The target is a bacterial transcriptional regulator of the Fur family, with the sequence: MAARKNATQPKLTDYQDRLRSAGLRSTSPRVAVLRELESATSPLSHADLVEALGEEGYDRVTIYRNLTDLTEAGLVVRADLGDHVWRFELKREEKAHQGTHPHFTCTDCGTVACLPSESVRLSSTKGAPKSVAARSVDIQLRGLCDQCG

The binder is a nanobody, starting from the sequence: QVQLVESGGGVVQTGDSLMLSCTVSGHTSDIRTMGWFRQTPRKQREFVAAIDIGFDFAIYGNSVKGRFTVSRDNAKNMVYLRMNSLKPEDTAVYFCAVSRSPLELMRNPENVDYWGQGTQVTVSS

The predicted pose of the binder on its target:
């Protein structure tokens, strides 16, 4: 029987432990931001988080500051998926792979899909910057999704 | 390296609306925040509004909150200031401003990296 929590609703103490381990005080807005990012099916913008957390009373500046702090602390990764607006998602807790995975964006409807890291394989990185070989780059795929194609 | 050109200033009456625009050109890849300040003769530049282009999040000075809106058009490298319910106290030279700094630092004019030449807005009684 698995000793882990349900994938979508970890206990408050799990978020508190993650924050403490990253050198941050555990505060209600930080926990709330981490919770929303964990439950999301795609990366969220600041505006998405403001909307999702509005009933809990957190103001827009508080969310902005916490996203900045969480990204700096390495708990959250930030990406521009091509529309010039930052999107945020939790850094994966898996093996020592870097904190990003490939994203697919539909060029027609804008739907975003997170792809497994194994979906894209780089055959040769000879002559590329070291960051490419180390897979410390953003991999973004653009095309038509099955609904638009 | 970065050039800012304001337009849209002019003379209007109390209660009118006006839109200022600013075209940002040159080497803009490092610009993080865009916004507006204003200045009357004898006073320091007053923060009006700014937007963090990556977060798409704006902040406002207390005297204009609820009346002014800052927005941007990334495809055209433009920032706008829509000014509603104008008062004689809004009469000033309005300056476009951009910075590599985060939004919260933009309130301090010392953190602005590039300024426009300014455009006059005059609100008649």
């Amino acid at each position: 029987m698995a000793a882990r929590k349900n994938a979508t609703q970890p206990k408050l103490t799990d978020y508190q432990d993650r924050l403490r381990s990253a050198g941050l005080r555990s505060t209600s807005p930080r926990v709330a931001v981490l919770r929303e990012l964990e439950s999301a099916t795609s990366p969220l913008s600041h505006a998405d988080l403001v909307e999702a957390l509005g009933e809990e009373g957190y103001d827009r500046v508080t969310i902005y500051r916490n996203l900045t702090d969480l990204t700096e602390a390495g708990l959250v990764v930030r990406a521009d998926l091509g529309d010039h607006v930052w999107r945020f998602e939790l850094k994966r807790e898996e093996k020592a792979h870097q904190g990003t995975h490939p994203h697919f964006t539909c060029t027609d409807c804008g739907t975003v899909a997170c792809l497994p890291s194994e979906s894209v394989r780089l055959s040769s990185t000879k002559g590329a910057p070291k960051s490419v070989a180390a897979r410390s780059v953003d991999i973004q795929l653009r095309g038509l999704c099955d609904q638009c194609g | 390296q970065v050039q800012l050109v304001e337009s849209g200033g002019g003379v209007v009456q109390t209660g009118d609306s006006l839109m200022l625009s600013c075209t940002v050109s040159g080497h803009t890849s490092d610009i993080r925040t865009m916004g507006w300040f204003r200045q009357t003769p004898r006073k320091q530049r007053e923060f009006v509004a700014a937007i963090d282009i990556g977060f798409d999040f704006a902040i406002y000075g207390n005297s204009v909150k609820g009346r002014f809106t800052v927005s941007r058009d990334n495809a055209k490298n433009m920032v706008y200031l829509r000014m509603n319910s104008l008062k004689p106290e809004d009469t000033a030279v309005y300056f476009c401003a951009v910075s590599r700094s985060p939004l919260e630092l933009m309130r301090n004019p010392e953190n602005v990296d590039y300024w426009g030449q300014g455009t006059q807005v005059t609100v008649s009684s």

Residues are numbered sequentially along each chain, not by an antibody scheme. On the target, the site combines helix residues H46, R60, V61, Y64, R65, L67 and T68, strand residues R78 and F88, and loop residues H84, V85 and W86. The nanobody meets it with all three CDR loops and with framework residue N74. Every structure here, and every gain, loss or tie, is estimated by computation rather than measured.

Each variant carries mutations in the nanobody and is compared with the template, the best design up to that point.

What does L103N do? L103, in CDR3, packs against target Y64 and hydrogen-bonds to it through its backbone. The variant ranks worse, and no reliable pose emerges. Asparagine has the same backbone groups but a polar side chain, so the likely cost is the loss of a greasy surface against the tyrosine ring.

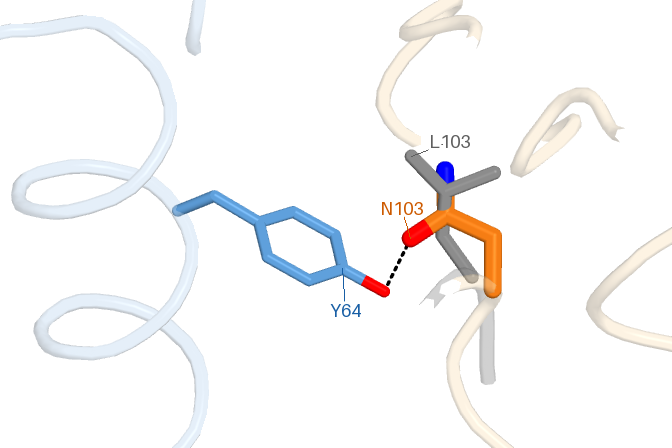
L103N beside target Y64, with the old side chain in gray, the new one in orange and the target's residues in blue. The close-ups each come from a single predicted structure, whose polar contacts are dashed; some don't hold up in repeat predictions, and the text doesn't count them.

How does F55Y/F57I fare in CDR2? F55 lies against target H46, Y64, L67 and F88, and F57 against target H46, R60, V61 and Y64. Predicted affinity decreases sharply, and the binder cannot be placed with confidence. Tyrosine adds a hydroxyl to a largely hydrophobic patch, while isoleucine replaces a flat ring with a smaller, branched group. Either could be responsible.

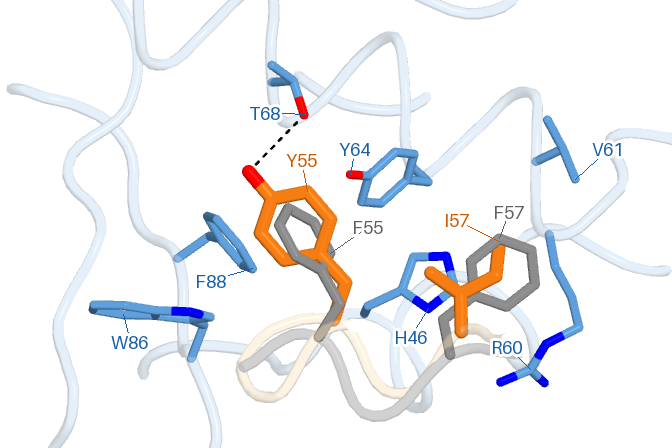
F55Y/F57I among target H46, R60, V61, Y64, T68, W86 and F88.

What about I53N, at a CDR2 residue that only grazes target H84? This variant is predicted to bind far worse, and its pose is uncertain. So faint a contact does not explain the result. Perhaps the isoleucine supports the loop that presents F55 and F57, in a way that a polar residue cannot.

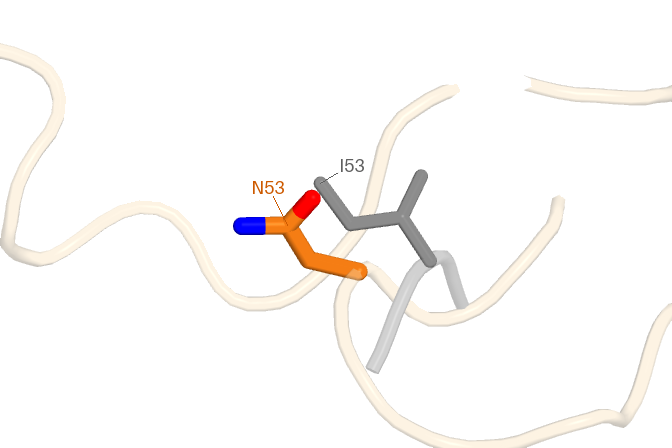
I53N, with no target residue near enough to be drawn.

What happens with R32G/I53Y? R32, in CDR1, hydrogen-bonds to target Y64, and I53 has its light touch on target H84. The pair is far inferior by the score and yields no dependable pose. Glycine removes a side chain and may loosen CDR1, while tyrosine may be too bulky at position 53. The two effects cannot be separated.

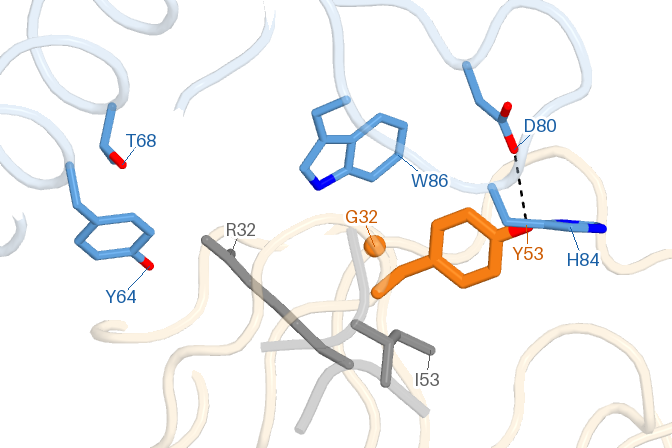
R32G/I53Y with target Y64, T68, D80, H84 and W86.

And F55Y/F57D, which again replaces the two rings that share target H46 and Y64? It is expected to reduce affinity greatly, and the model settles on no convincing complex. An aspartate might seem a partner for target R60, but it offers little to cover target V61 and Y64, and burying its charge is costly. Since both variants at this pair contain F55Y, the hydroxyl remains a suspect too.

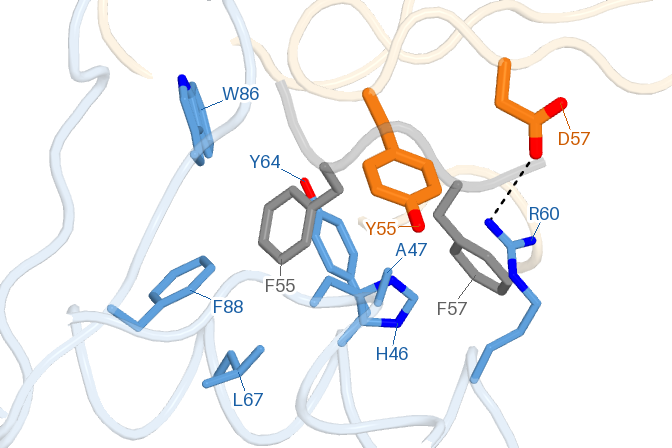
F55Y/F57D with target H46, R60, Y64, L67, W86 and F88.

Does S101N matter, given that this CDR3 serine has no lasting contact with the target? The variant ranks better and becomes the template. The asparagine makes no lasting contact either, so the interface offers no direct explanation. An effect on the shape of CDR3 is one possibility.

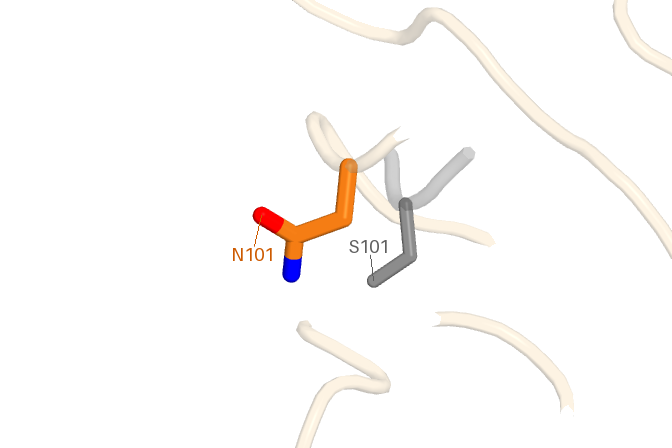
S101N, with no target residue within drawing range.

Where does I59Y/L103F lead? I59, in CDR2, just brushes target V61, and L103 still packs on and hydrogen-bonds to target Y64. Predicted affinity decreases by a wide margin. F103 packs on target V61 and Y64, while Y59 finds no steady partner. Elsewhere, binder D52 and F57 stop packing on target Y64, and R32 loses the hydrogen bond it makes to target T68 in this template. The larger side chains may crowd out their neighbors, so that a new contact comes at the price of established ones.

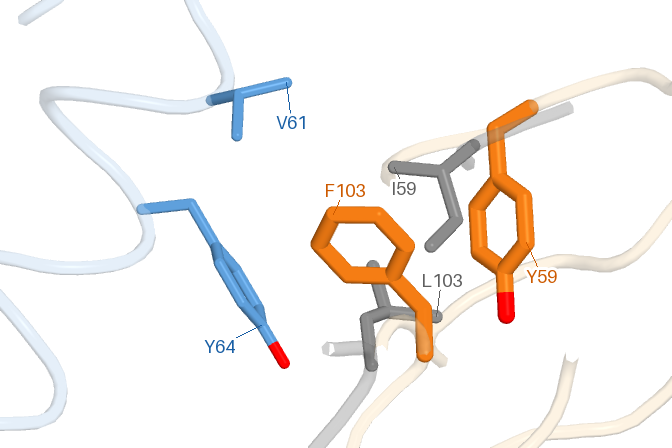
I59Y/L103F beside target V61 and Y64.

What comes of R32H/P102L? R32 hydrogen-bonds to target T68 but also sits near the like charge of target R78, and P102, in CDR3, scarcely reaches target Y64. This variant is predicted to bind better, and both mutations join S101N in the template. H32 packs on target W86. L102 packs on target Y64 and forms a backbone hydrogen bond to it, while L103 gives up its own such bond and gains packing on target R65. Binder R72 also picks up a hydrogen bond to the backbone of target H84.

A mostly neutral histidine plausibly eases the repulsion and suits the tryptophan ring, while leucine supplies hydrophobic surface and a backbone NH that proline lacks. Neither mutation is tested alone, so the gain belongs to the pair.

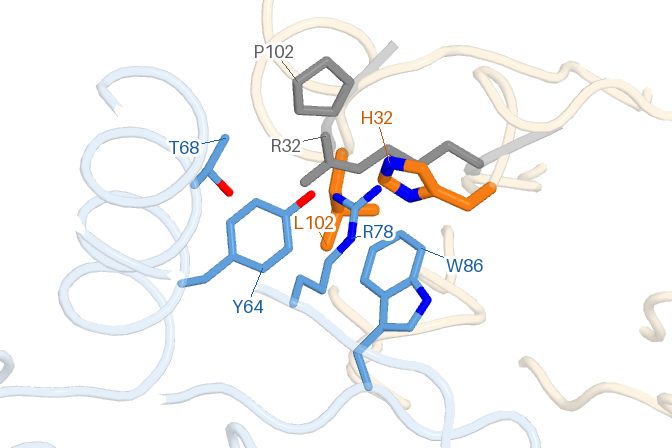
R32H/P102L with target Y64, T68, R78 and W86.

How do two changes around target Y64, T33I/D52T, turn out? T33, in CDR1, makes only glancing contact with the tyrosine, whereas D52, in CDR2, both packs on it and hydrogen-bonds to it. The variant ranks far worse, with no trustworthy pose. Threonine may be a poor substitute for a carboxylate, which readily accepts a hydrogen bond from a tyrosine hydroxyl, or the added bulk at position 33 may be the problem.

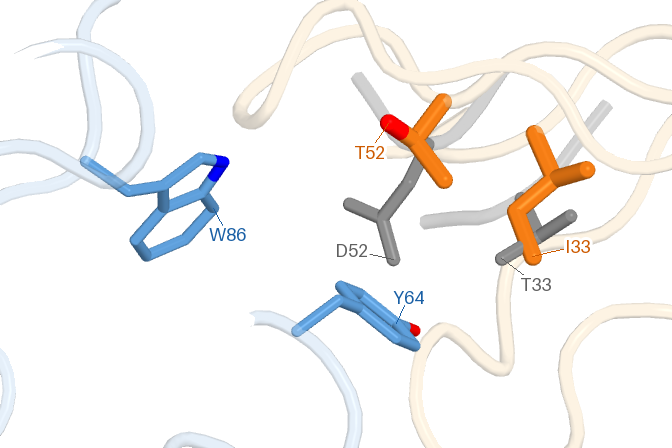
T33I/D52T near target Y64 and W86.

What is the effect of D56N/N108S? D56, in CDR2, lightly touches target V85, and N108, in CDR3, has no regular contact. Predicted affinity is about unchanged, and the template stays as it is. N56 keeps the same light touch, and S108 remains out of contact. These look like peripheral positions that accept a modest polar exchange, even one that removes a charge.

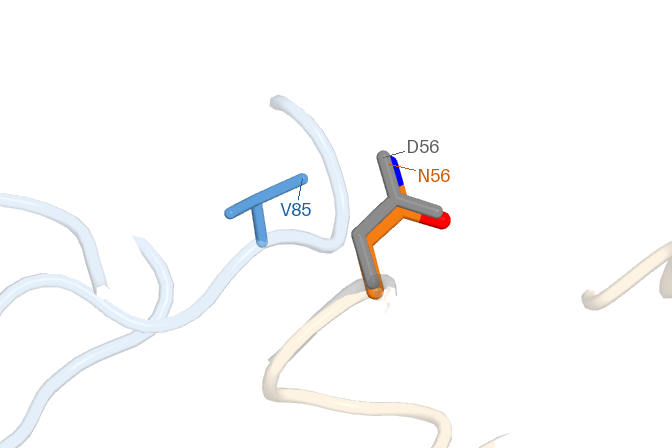
D56N beside target V85.

What should we expect from I53N/F55M? I53 still skims target H84, and F55 now nestles among target H46, Y64, L67, W86 and F88. The variant is far inferior by the score, and its placement is unreliable. Flexible methionine may fill this aromatic pocket less well than a ring does. However, I53N alone causes a large drop in the starting design, so this result says little about methionine itself.

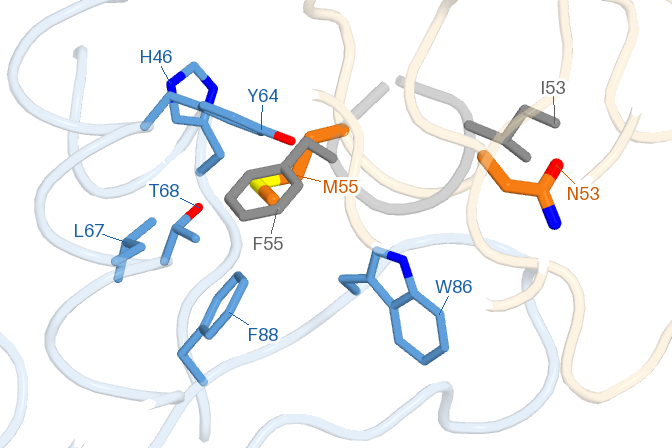
I53N/F55M with target H46, Y64, L67, T68, W86 and F88.

How does I53L/L102R compare? I53 is at the fringe of target H84, while L102 holds target Y64 through packing and its backbone hydrogen bond. The pair is predicted to bind much worse. L53 grazes target H84 as before. R102 leaves the tyrosine, packs on target T68 and forms salt bridges with target D69 and E72. Binder L103 regains its backbone bond to target Y64 but stops packing on target R65, which now forms a salt bridge with binder E104.

Salt bridges exposed to water often yield little, and these may not repay the lost hydrophobic packing. The change of branching at position 53 could also contribute.

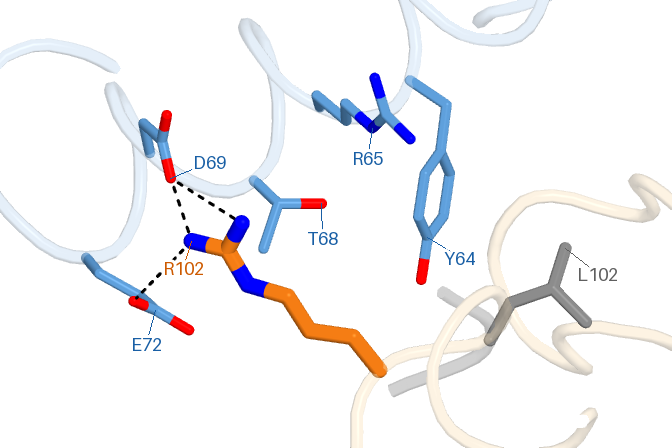
L102R with target Y64, R65, T68, D69 and E72.

What follows from G54Y/N101L? G54, in CDR2, makes a backbone-to-backbone hydrogen bond with target W86, and N101 by now brushes target Y64 and T68. These mutations are expected to reduce affinity steeply, and no pose is well supported. Glycine probably lets the two backbones approach closely, leaving little room for a tyrosine. The variant also discards the asparagine that improved the ranking earlier, so either change may be at work.

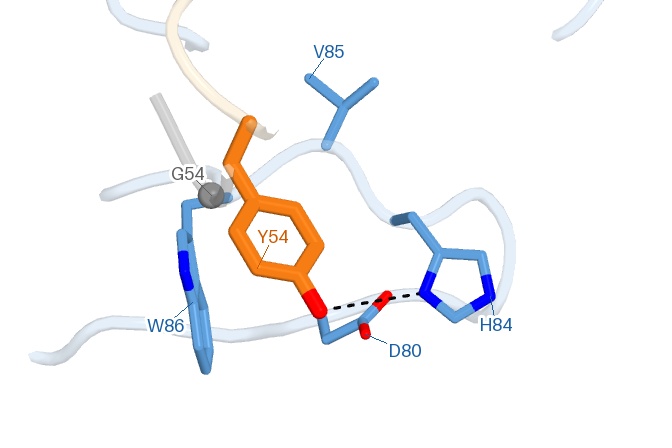
G54Y with target D80, H84, V85 and W86.

What does proline do in L103P? The leucine in this template packs on target V61, Y64 and R65. The variant ranks much worse and has no secure pose. Proline shortens the side chain's reach and constrains the backbone. Taken with the asparagine and phenylalanine variants, this suggests that the position favors a hydrophobic side chain of about leucine's size and shape.

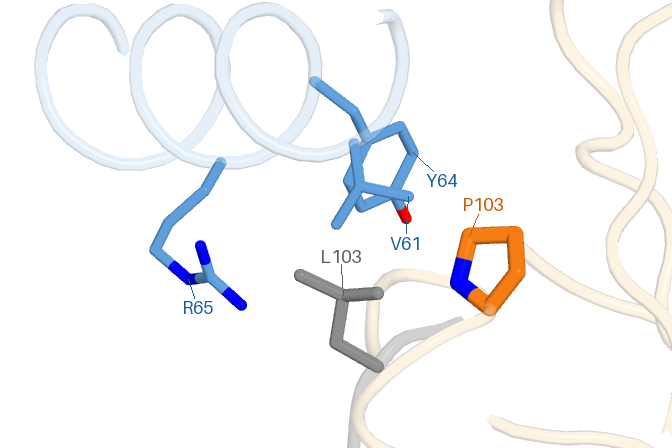
L103P laid onto the template's pose, with target V61, Y64 and R65.

How does the interface respond to D52E/F55S? D52 hydrogen-bonds to and packs on target Y64, and F55 occupies the pocket between target H46, Y64, L67, W86 and F88. Predicted affinity decreases markedly. E52 retains both interactions with the tyrosine, but S55 makes no steady contact and the pose shifts. The binder loses the backbone bond from G54 to target W86, along with the contacts of R72 and N74 with target H84. Instead, its I31 backbone hydrogen-bonds to target H84, and its H32 packs on and hydrogen-bonds to target D80. Emptying the pocket is the likelier cause, though the longer glutamate could also displace the loop.

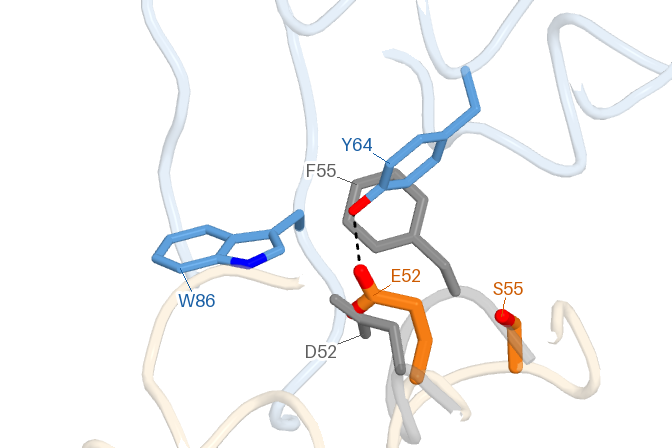
D52E/F55S with target Y64 and W86, the template binder laid onto the variant's pose.

What about S99G/R107A, at two CDR3 residues with no persistent target contact? The variant is superior by the score and becomes the template. Neither new residue engages the target steadily, but binder N101 now packs on target Y64. The smaller side chains may let CDR3 settle closer to the helix, although that is an inference and neither mutation is isolated.

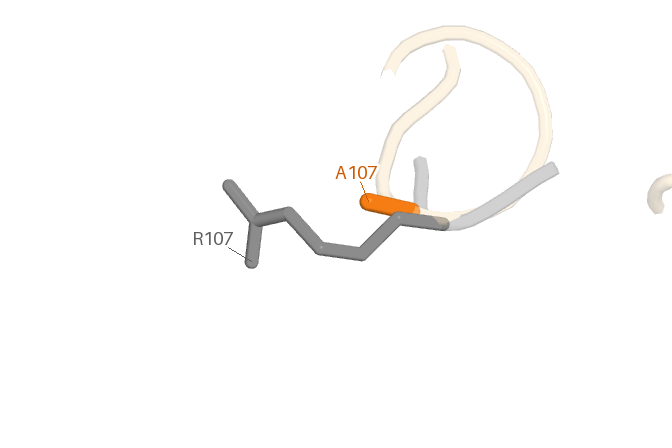
R107A, with no target residue close enough to appear.

The best design overall carries R32H/S99G/S101N/P102L/R107A. It ranks far better than the start, and its interface is predicted with confidence. Its sequence is: QVQLVESGGGVVQTGDSLMLSCTVSGHTSDIHTMGWFRQTPRKQREFVAAIDIGFDFAIYGNSVKGRFTVSRDNAKNMVYLRMNSLKPEDTAVYFCAVGRNLLELMANPENVDYWGQGTQVTVSS

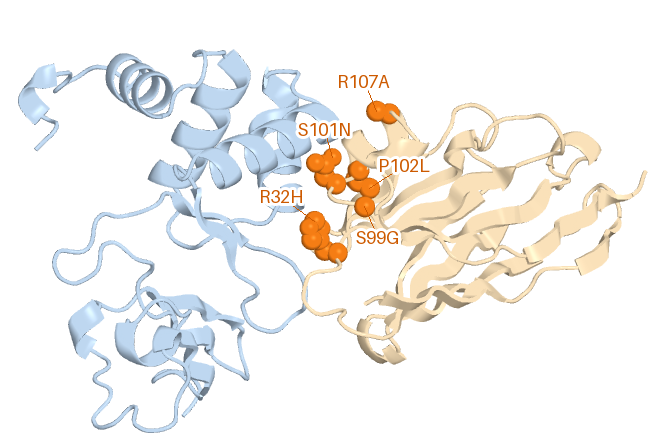
The whole final complex, with the target in pale blue, the binder in pale orange and the side chains that differ from the start as orange spheres.

What, then, does this target want from a binder? The predictions favor surrounding target Y64. From CDR2, D52 offers it a hydrogen bond, while F55 and F57 pack against it and the neighboring residues, F55 toward target L67, W86 and F88 and F57 toward target R60 and V61. From CDR3, N101, L102 and L103 close around it, with L102 adding a backbone hydrogen bond and L103 also covering target R65. Target W86 is a second anchor, met by the backbone of binder G54 and the ring of binder H32.

The favored binder therefore has phenylalanines at 55 and 57, leucines at 102 and 103, a carboxylate at 52, glycine at 54 and isoleucine at 53, despite that residue's faint contact. Histidine at 32, asparagine at 101 and small residues at 99 and 107 belong to the higher-ranking combinations, while 56 and 108 tolerate the polar exchanges tried. The predictions argue against shrinking the hydrophobic contacts or making them polar, adding bulk at 54 or 103, and trading packing on target Y64 for salt bridges at the rim, although many of these cautions rest on paired mutations.